Scientist: The target is the Mut7-C RNAse domain-containing protein from Desulfobacterales: MQAPLSLLFAADSTLGKLVKYLRLAGFDTLLDARPPDAARLNMLAAPHRIILTRSVRVKKTIGDAQVIFIRANDPSDQMLQVFTELHLQFKDLHPLTRCALCNRLLTAVPKDKAQGRVPDYTWQQHCLFKECPECKRIYWQGTHAKRWMMRVREKISH

The starting nanobody, numbered sequentially along the chain, is: QVQLVETGGGSVQAGDSLTLSCAASERFDSGDIIGWYRQVPGKEREPVAALFLEDGRTNYADSVEGRFTISRDNAKNTMYLRMSSLKPEDTAVYYCAAEEFLGFLGSYFYWGQGTQVTVSS

Backbone model:
């Protein structure tokens, strides 16, 4: 019954920035922040999570069926690799859904309640803010969609 | 988890210099903005200095321009605030801060724990 649209991830510490990308894109992603360990990561991922790692030893120990071995160094290219291998499309992304640090669902914050909690230039330029209920960090939409977004859109569309 | 740790605060006399350090547990990316804020008791935090990593541009609050310098050491994931000609009005808790840019997915902002700077007359 598990549809591709209900993707869950677990990653080790070789991929901390990718985890932030995946969470903010709406994917429930767990991180084992300690040095890479196959047994801990496998336990963290059980039973339904796709395992992400750059550790050759972790890949060899767990095997290919459950693991995406991340080859790219740059977090944007790592995200693209995940999308390509899982056949994900741009419509499968839900930006500003989960806290990059806590994995918790973000909640809306009225603009007047965000004042003083973000840089003034950010507050003046944006109307939509969200916060993590755990760590209270404030999020807003990206102000510059650089080469990463254009690259991702082009790859997914083609 | 968090990821910015300030050090170097303390008590000094007016006219003295002091350098604050901020160690980051993760590398900064070229799209990030790093900086310093300060908070006087009973007031809101205010910006002090910012460094835009994309092009190296800096911005300073009017009250500190010419006296404070923000910089970083890429090899150590550390940023600095060199403060000279300190005044009693500079007394505050100083926070290092970062805006992390994650493309079109969004941005978020976070602070360190803060370090106290006290400037006596």
């Amino acid at each position: 019954m598990q549809a591709p649209l209900s993707l869950l991830f677990a990653a080790d510490s070789t991929l901390g920035k990718l985890v932030k990308y995946l969470r903010l894109a709406g994917f429930d992603t767990l991180l084992d922040a300690r040095p890479p360990d196959a047994a801990r990561l496998n336990m963290l991922a059980a039973p339904h999570r796709i395992i992400l790692t750059r550790s050759v030893r972790v890949k060899k120990t767990i095997g290919d069926a459950q693991v995406i071995f991340i080859r790219a160094n740059d977090p944007s290219d790592q995200m693209l690799q995940v999308f390509t291998e899982l056949h994900l499309q741009f419509k499968d992304l839900h930006p500003l859904t989960r806290c990059a640090l806590c994995n918790r669902l973000l909640t809306a914050v009225p603009k007047d309640k965000a004042q003083g909690r973000v840089p003034d230039y950010t507050w003046q330029q944006h109307c939509l803010f969200k916060e993590c209920p755990e760590c209270k960090r404030i999020y807003w939409q990206g102000t510059h969609a650089k080469r990463w977004m254009m690259r991702v859109r082009e790859k997914i569309s083609h | 988890q968090v990821q910015l740790v300030e050090t170097g605060g303390g008590s000094v006399q007016a006219g003295d210099s002091l350098t604050l350090s901020c160690a980051a547990s993760e590398r900064f990316d070229s799209g990030d903005i790093i900086g310093w804020y300060r908070q006087v008791p009973g007031k809101e935090r205010e910006p002090v200095a910012a460094l835009f990593l994309e092009d190296g541009r800096t911005n300073y609050a009017d009250s500190v321009e010419g006296r404070f310098t923000i910089s970083r050491d890429n090899a150590k994931n550390t940023m600095y605030l060199r403060m000279s000609s300190l005044k009693p009005e500079d007394t505050a808790v100083y926070y290092c801060a970062a805006e992390e840019f994650l493309g079109f997915l969004g941005s978020y902002f976070y602070w360190g724990q803060g370090t106290q700077v006290t400037v006596s007359s």

Colleague: Every structure and binding effect here is computed, not measured.

Scientist: What do E99F and L102D in the binder's CDR3 do?

Colleague: They are predicted to weaken binding. E99 hydrogen-bonds to target Y121, which phenylalanine cannot do. L102 rests on target K17, K20, Y21 and L24, a surface that may suit a hydrocarbon better than a short acid. The variant has no reliable docked model, so these explanations are inferences.

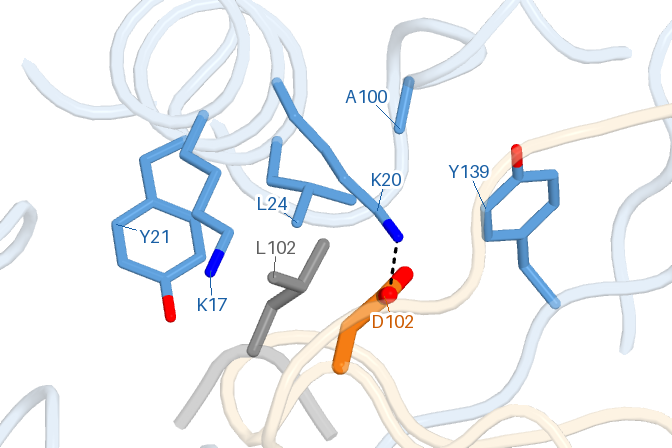
L102D near target K17, K20, Y21 and L24, with the old side chain gray, the new one orange and target residues blue. Only one of the repeated predictions is pictured each time, with dashes for its possible hydrogen bonds; the discussion ignores those that don't recur across predictions.

Scientist: And E100Y with L105Q, in the same loop?

Colleague: That variant is a poorer predicted binder. Tyrosine removes the charge that pairs E100 with target K17 and K20, while glutamine puts a polar group where L105 meets target Y21, L24, A25, M79 and P95. Either could explain why its placement becomes uncertain.

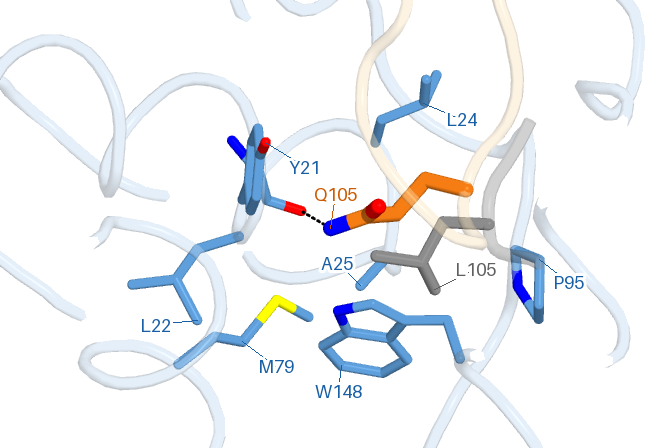
L105Q beside target Y21, L24, A25, M79 and P95.

Scientist: What about F104S alone?

Colleague: It is predicted to weaken binding. This CDR3 ring sits among target F90, L93, P95, W148 and M149. No dependable complex emerges with serine, which is probably too small and polar for that hydrophobic patch.

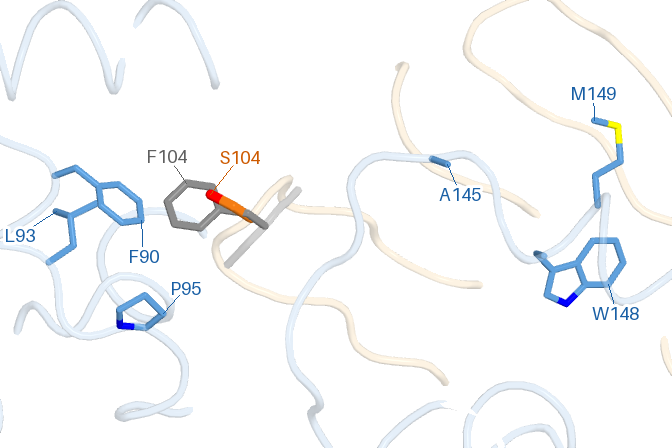
F104S among target F90, L93, P95, W148 and M149.

Scientist: How do F101L and L105I fare?

Colleague: The pair gives a poorer predicted binder, with no settled position on the target. F101 in CDR3 lies against target G142 and H144, and leucine lacks its flat face. Isoleucine branches nearer the backbone than L105 and may fit less well beside target Y21 and L24. Both edits stay hydrophobic, so shape may matter.

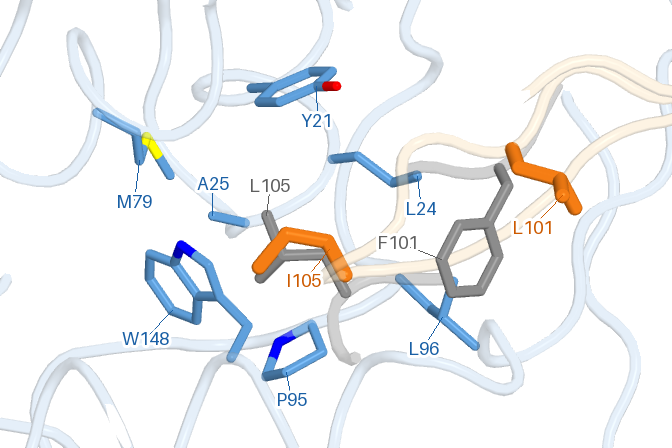
L105I and F101L, with target Y21, L24, M79 and W148.

Scientist: Next, G106S with Y110N?

Colleague: Weaker binding is predicted. G106 in CDR3 only grazes target L24, L96 and W140 through G142, but a side chain could crowd that spot or restrict the loop. Y110, at the loop's end, loses the ring that lies against target R137. The docking is too uncertain to tell what replaces these contacts.

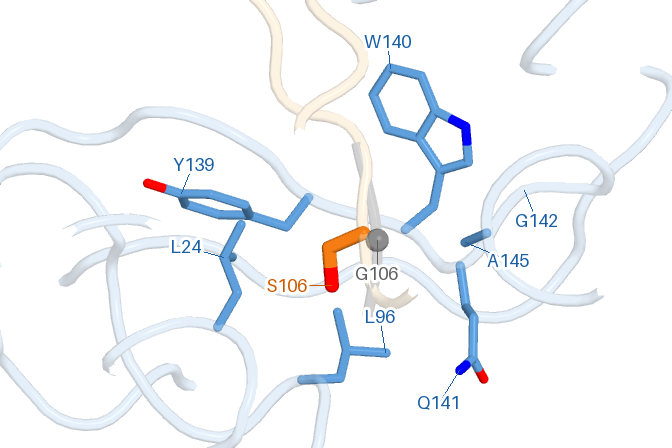
G106S near target L24, L96, W140, Q141 and G142.

Scientist: What happens with Y108H and Y110L?

Colleague: This is a poorer predicted binder than the working design, still the starting sequence. Y108 in CDR3 hydrogen-bonds to target K20 and leans on R137 and Y139. Histidine has less reach, and leucine at 110 offers target R137 no aromatic face. With both changed and no trustworthy model, neither can be singled out.

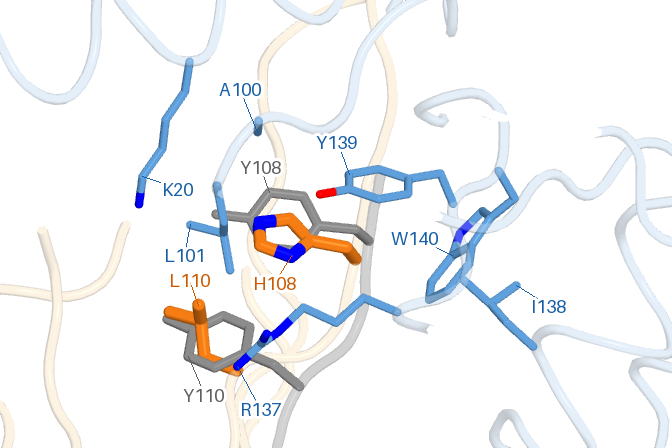
Y108H and Y110L, with target K20, R137 and Y139.

Scientist: And D29Q in CDR1 with S107I in CDR3?

Colleague: Together they are predicted to weaken binding, and the binding mode is unresolved. Glutamine cannot keep D29's salt bridge to target K17. S107 lies against target W140, their backbones hydrogen-bonded, and a branched isoleucine might obstruct that close approach.

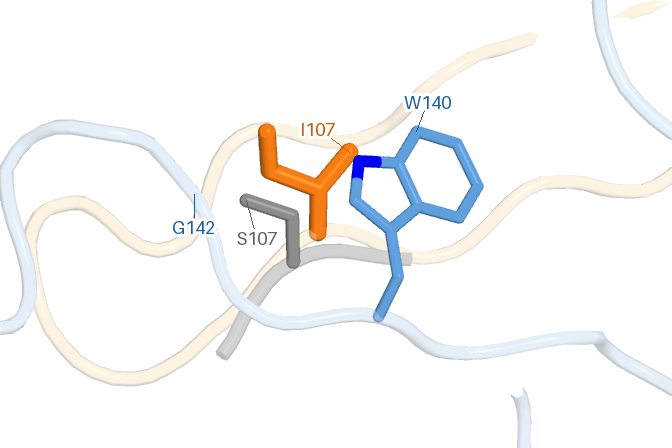
S107I beside target W140 and G142.

Scientist: What does Y108W do by itself?

Colleague: It makes a poorer predicted binder that cannot be placed with confidence. Tryptophan drops the hydroxyl suited to bonding with target K20, and its larger ring system may be hard to fit beside target R137 and Y139.

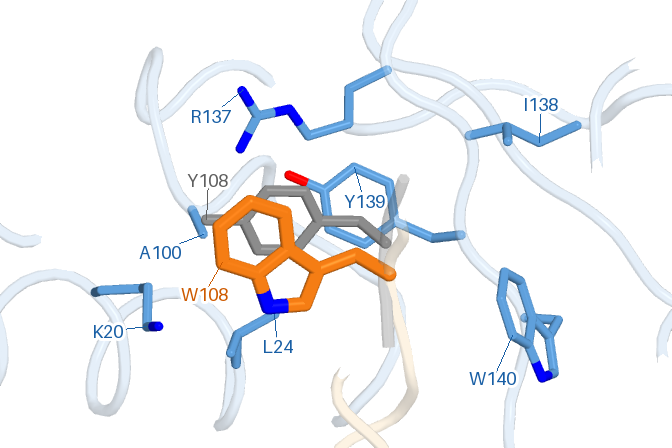
Y108W near target K20, R137 and Y139.

Scientist: How about S107E?

Colleague: This edit is predicted to weaken binding, leaving the arrangement of the complex unclear. Glutamate could in principle keep the backbone bond to target W140. Like isoleucine, though, it is larger than serine, which suggests that space is limited here.

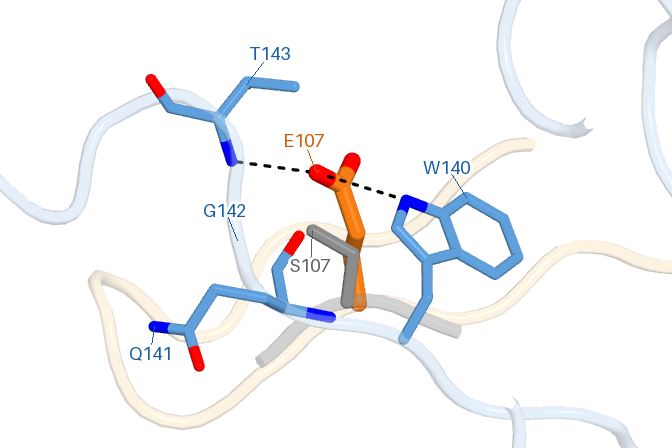
S107E near target W140, Q141, G142 and T143.

Scientist: And F101Y combined with G106S?

Colleague: The result is a poorer predicted binder, without a convincing fit. Tyrosine adds a hydroxyl to the ring that meets target G142 and H144, and serine adds bulk near target L24 and W140. Both variants with G106S fare worse, which casts suspicion on it, but it is never tested alone.

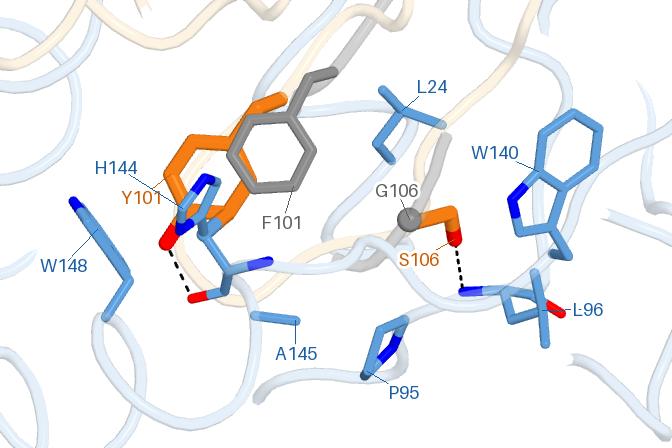
F101Y and G106S, with target L24, L96, W140 and H144.

Scientist: What of F104V with Y108I?

Colleague: They are predicted to weaken binding. Valine is hydrophobic but probably too short to span target F90, W148 and M149. Isoleucine gives up Y108's hydrogen bond to target K20 and its ring against Y139. No firm structure shows which matters more.

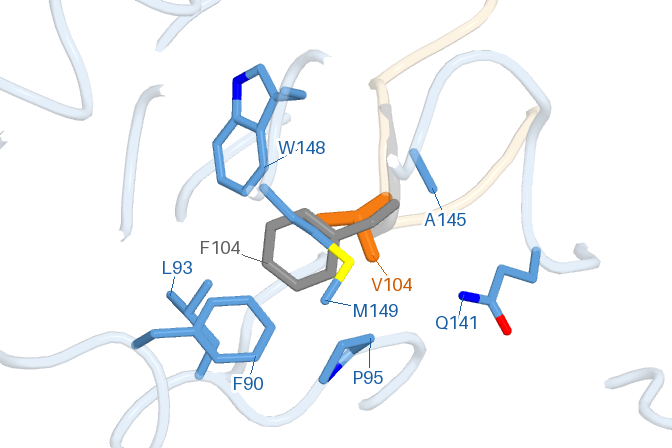
F104V among target F90, L93, W148 and M149.

Scientist: What about Y110E?

Colleague: That too is a poorer predicted binder. An acid could pair with target R137, but no credible model shows it doing so. Tyrosine's broad face may suit the arginine better here, consistent with the asparagine and leucine variants.

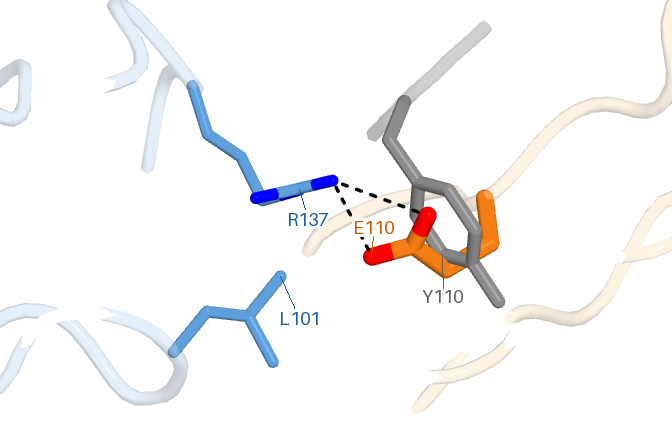
Y110E near target L101 and R137.

Scientist: How do L102Y and Y108F turn out?

Colleague: This variant is a far better predicted binder and becomes the working design. Y102 keeps target Y21 and L24, leaves K17 and K20, and reaches W148 and K146, hydrogen-bonding to the latter. F108 loses the bond to target K20 but adds L24 and A100 to its contacts with R137 and Y139.

Elsewhere, binder D29 and D32 form salt bridges with target K146, while binder E100 leaves target K17 and binder F104 leaves target P95. The interface seems to rearrange, and neither edit can take the credit alone.

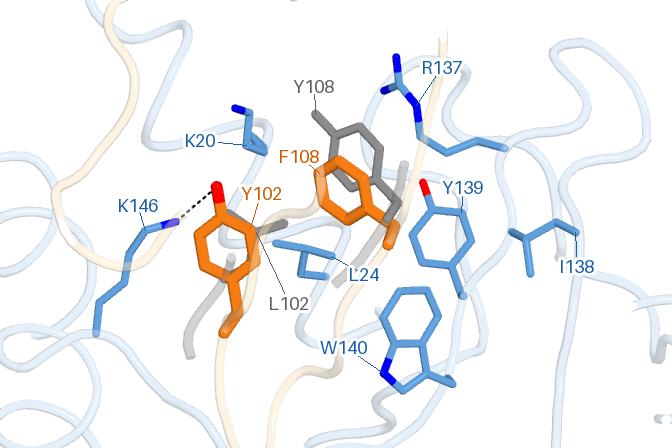
L102Y and Y108F, with target K20, L24, R137, Y139 and K146.

Scientist: On that background, what does F104Q do?

Colleague: It is predicted to weaken binding, so F104 stays. The ring now touches target F90, M149 and R153. Glutamine keeps the backbone hydrogen bond to target Q141 but loses that packing, and neighboring binder G103 loses its own bond to Q141. As with serine and valine, the likely problem is the missing large hydrophobic surface.

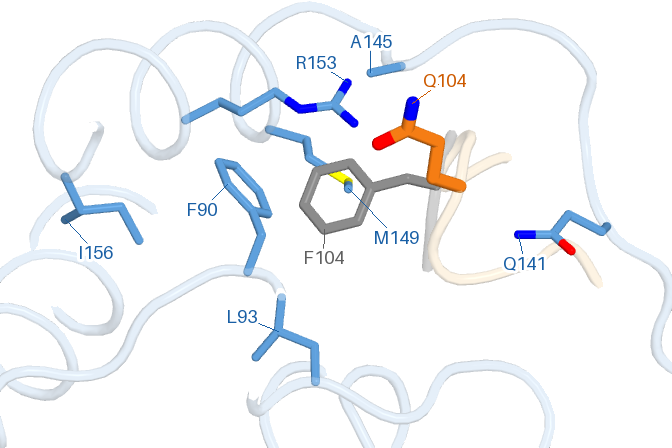
F104Q near target F90, Q141, M149 and R153.

Scientist: And F108N?

Colleague: It is predicted to strengthen binding and is carried forward. Asparagine keeps only target Y139, giving up L24, A100 and R137. Meanwhile binder E100 gains a salt bridge to target R137, and binder Y102 settles against target K20, though binder D29 and D32 lose target K146.

A smaller side chain may let E100 reach the arginine. Size alone is not a proven rule, since histidine and isoleucine fared worse, albeit alongside other edits.

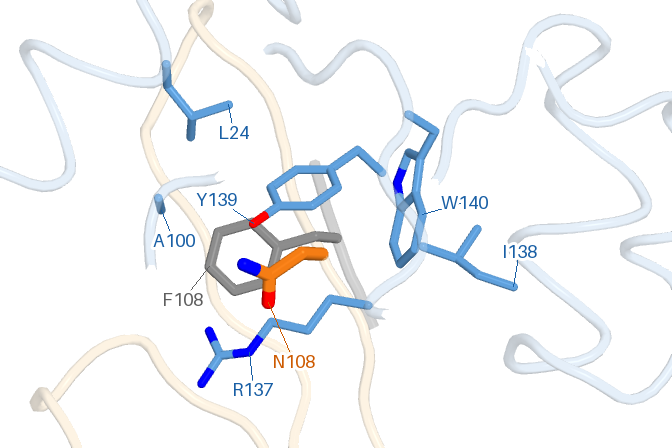
F108N beside target L24, A100, R137 and Y139.

Scientist: What about F52S in CDR2 with Y102L?

Colleague: The pair yields a better predicted binder and becomes the working design. The restored L102 keeps target K20, Y21 and L24 and adds K17. Position 52 has no lasting target contact with either side chain, so contacts explain no role for it.

Target R137 gains a salt bridge from binder E26 in CDR1 and a hydrogen bond from N108, while framework Q3 bonds to the backbone of target C135. Binder F104 loses target F90, and binder F109 loses target R117. The edits' separate contributions are unknown.

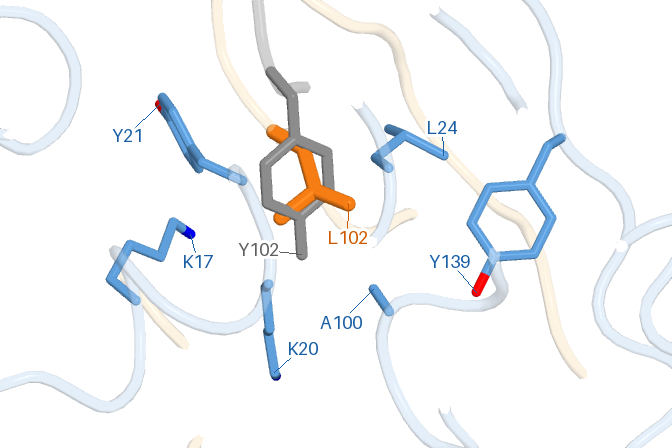
Y102L against target K17, K20, Y21 and L24.

Scientist: Which design comes out best overall?

Colleague: This one, a far better predicted binder than the start, with a confidently modelled interface. Its only net edits are F52S and Y108N: QVQLVETGGGSVQAGDSLTLSCAASERFDSGDIIGWYRQVPGKEREPVAALSLEDGRTNYADSVEGRFTISRDNAKNTMYLRMSSLKPEDTAVYYCAAEEFLGFLGSNFYWGQGTQVTVSS

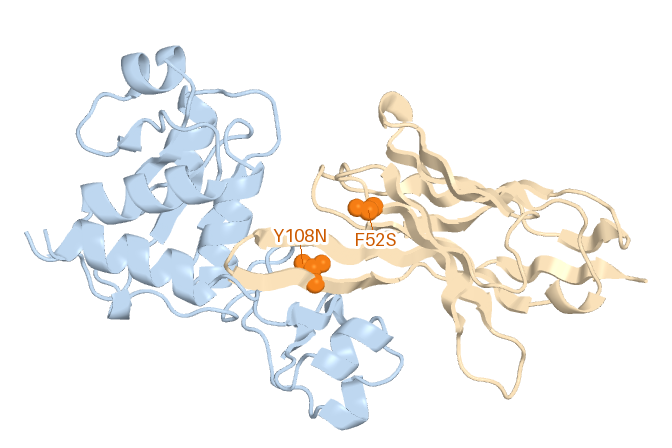
The final complex, with the target pale blue, the binder pale orange and side chains that differ from the start as orange spheres.

Scientist: So what does this target want from a binder?

Colleague: The predictions favor a hydrophobic CDR3 core with polar partners around it. Binder L102 and L105 cover target Y21 and L24, with tyrosine also workable at 102. Position 104 favors a large aromatic, which ends up among target Y21, M79, H144 and W148.

Along the target's strand, a small S107 and F109 make backbone bonds to W140 and I138. Target R137 is met by binder Q3, E26, E100, a compact polar N108 and an aromatic Y110. Binder acids also pair with the target's lysines, D29 with K17, and E26 and E100 with K20, while E99 hydrogen-bonds to target Y121.

The predictions argue against small or polar residues at 104, larger ones at 107, tryptophan at 108 and glutamate at 110. Removing those acids, putting aspartate at 102, or changing F101, L105 or G106 also looks unfavorable, though that evidence comes only from paired edits.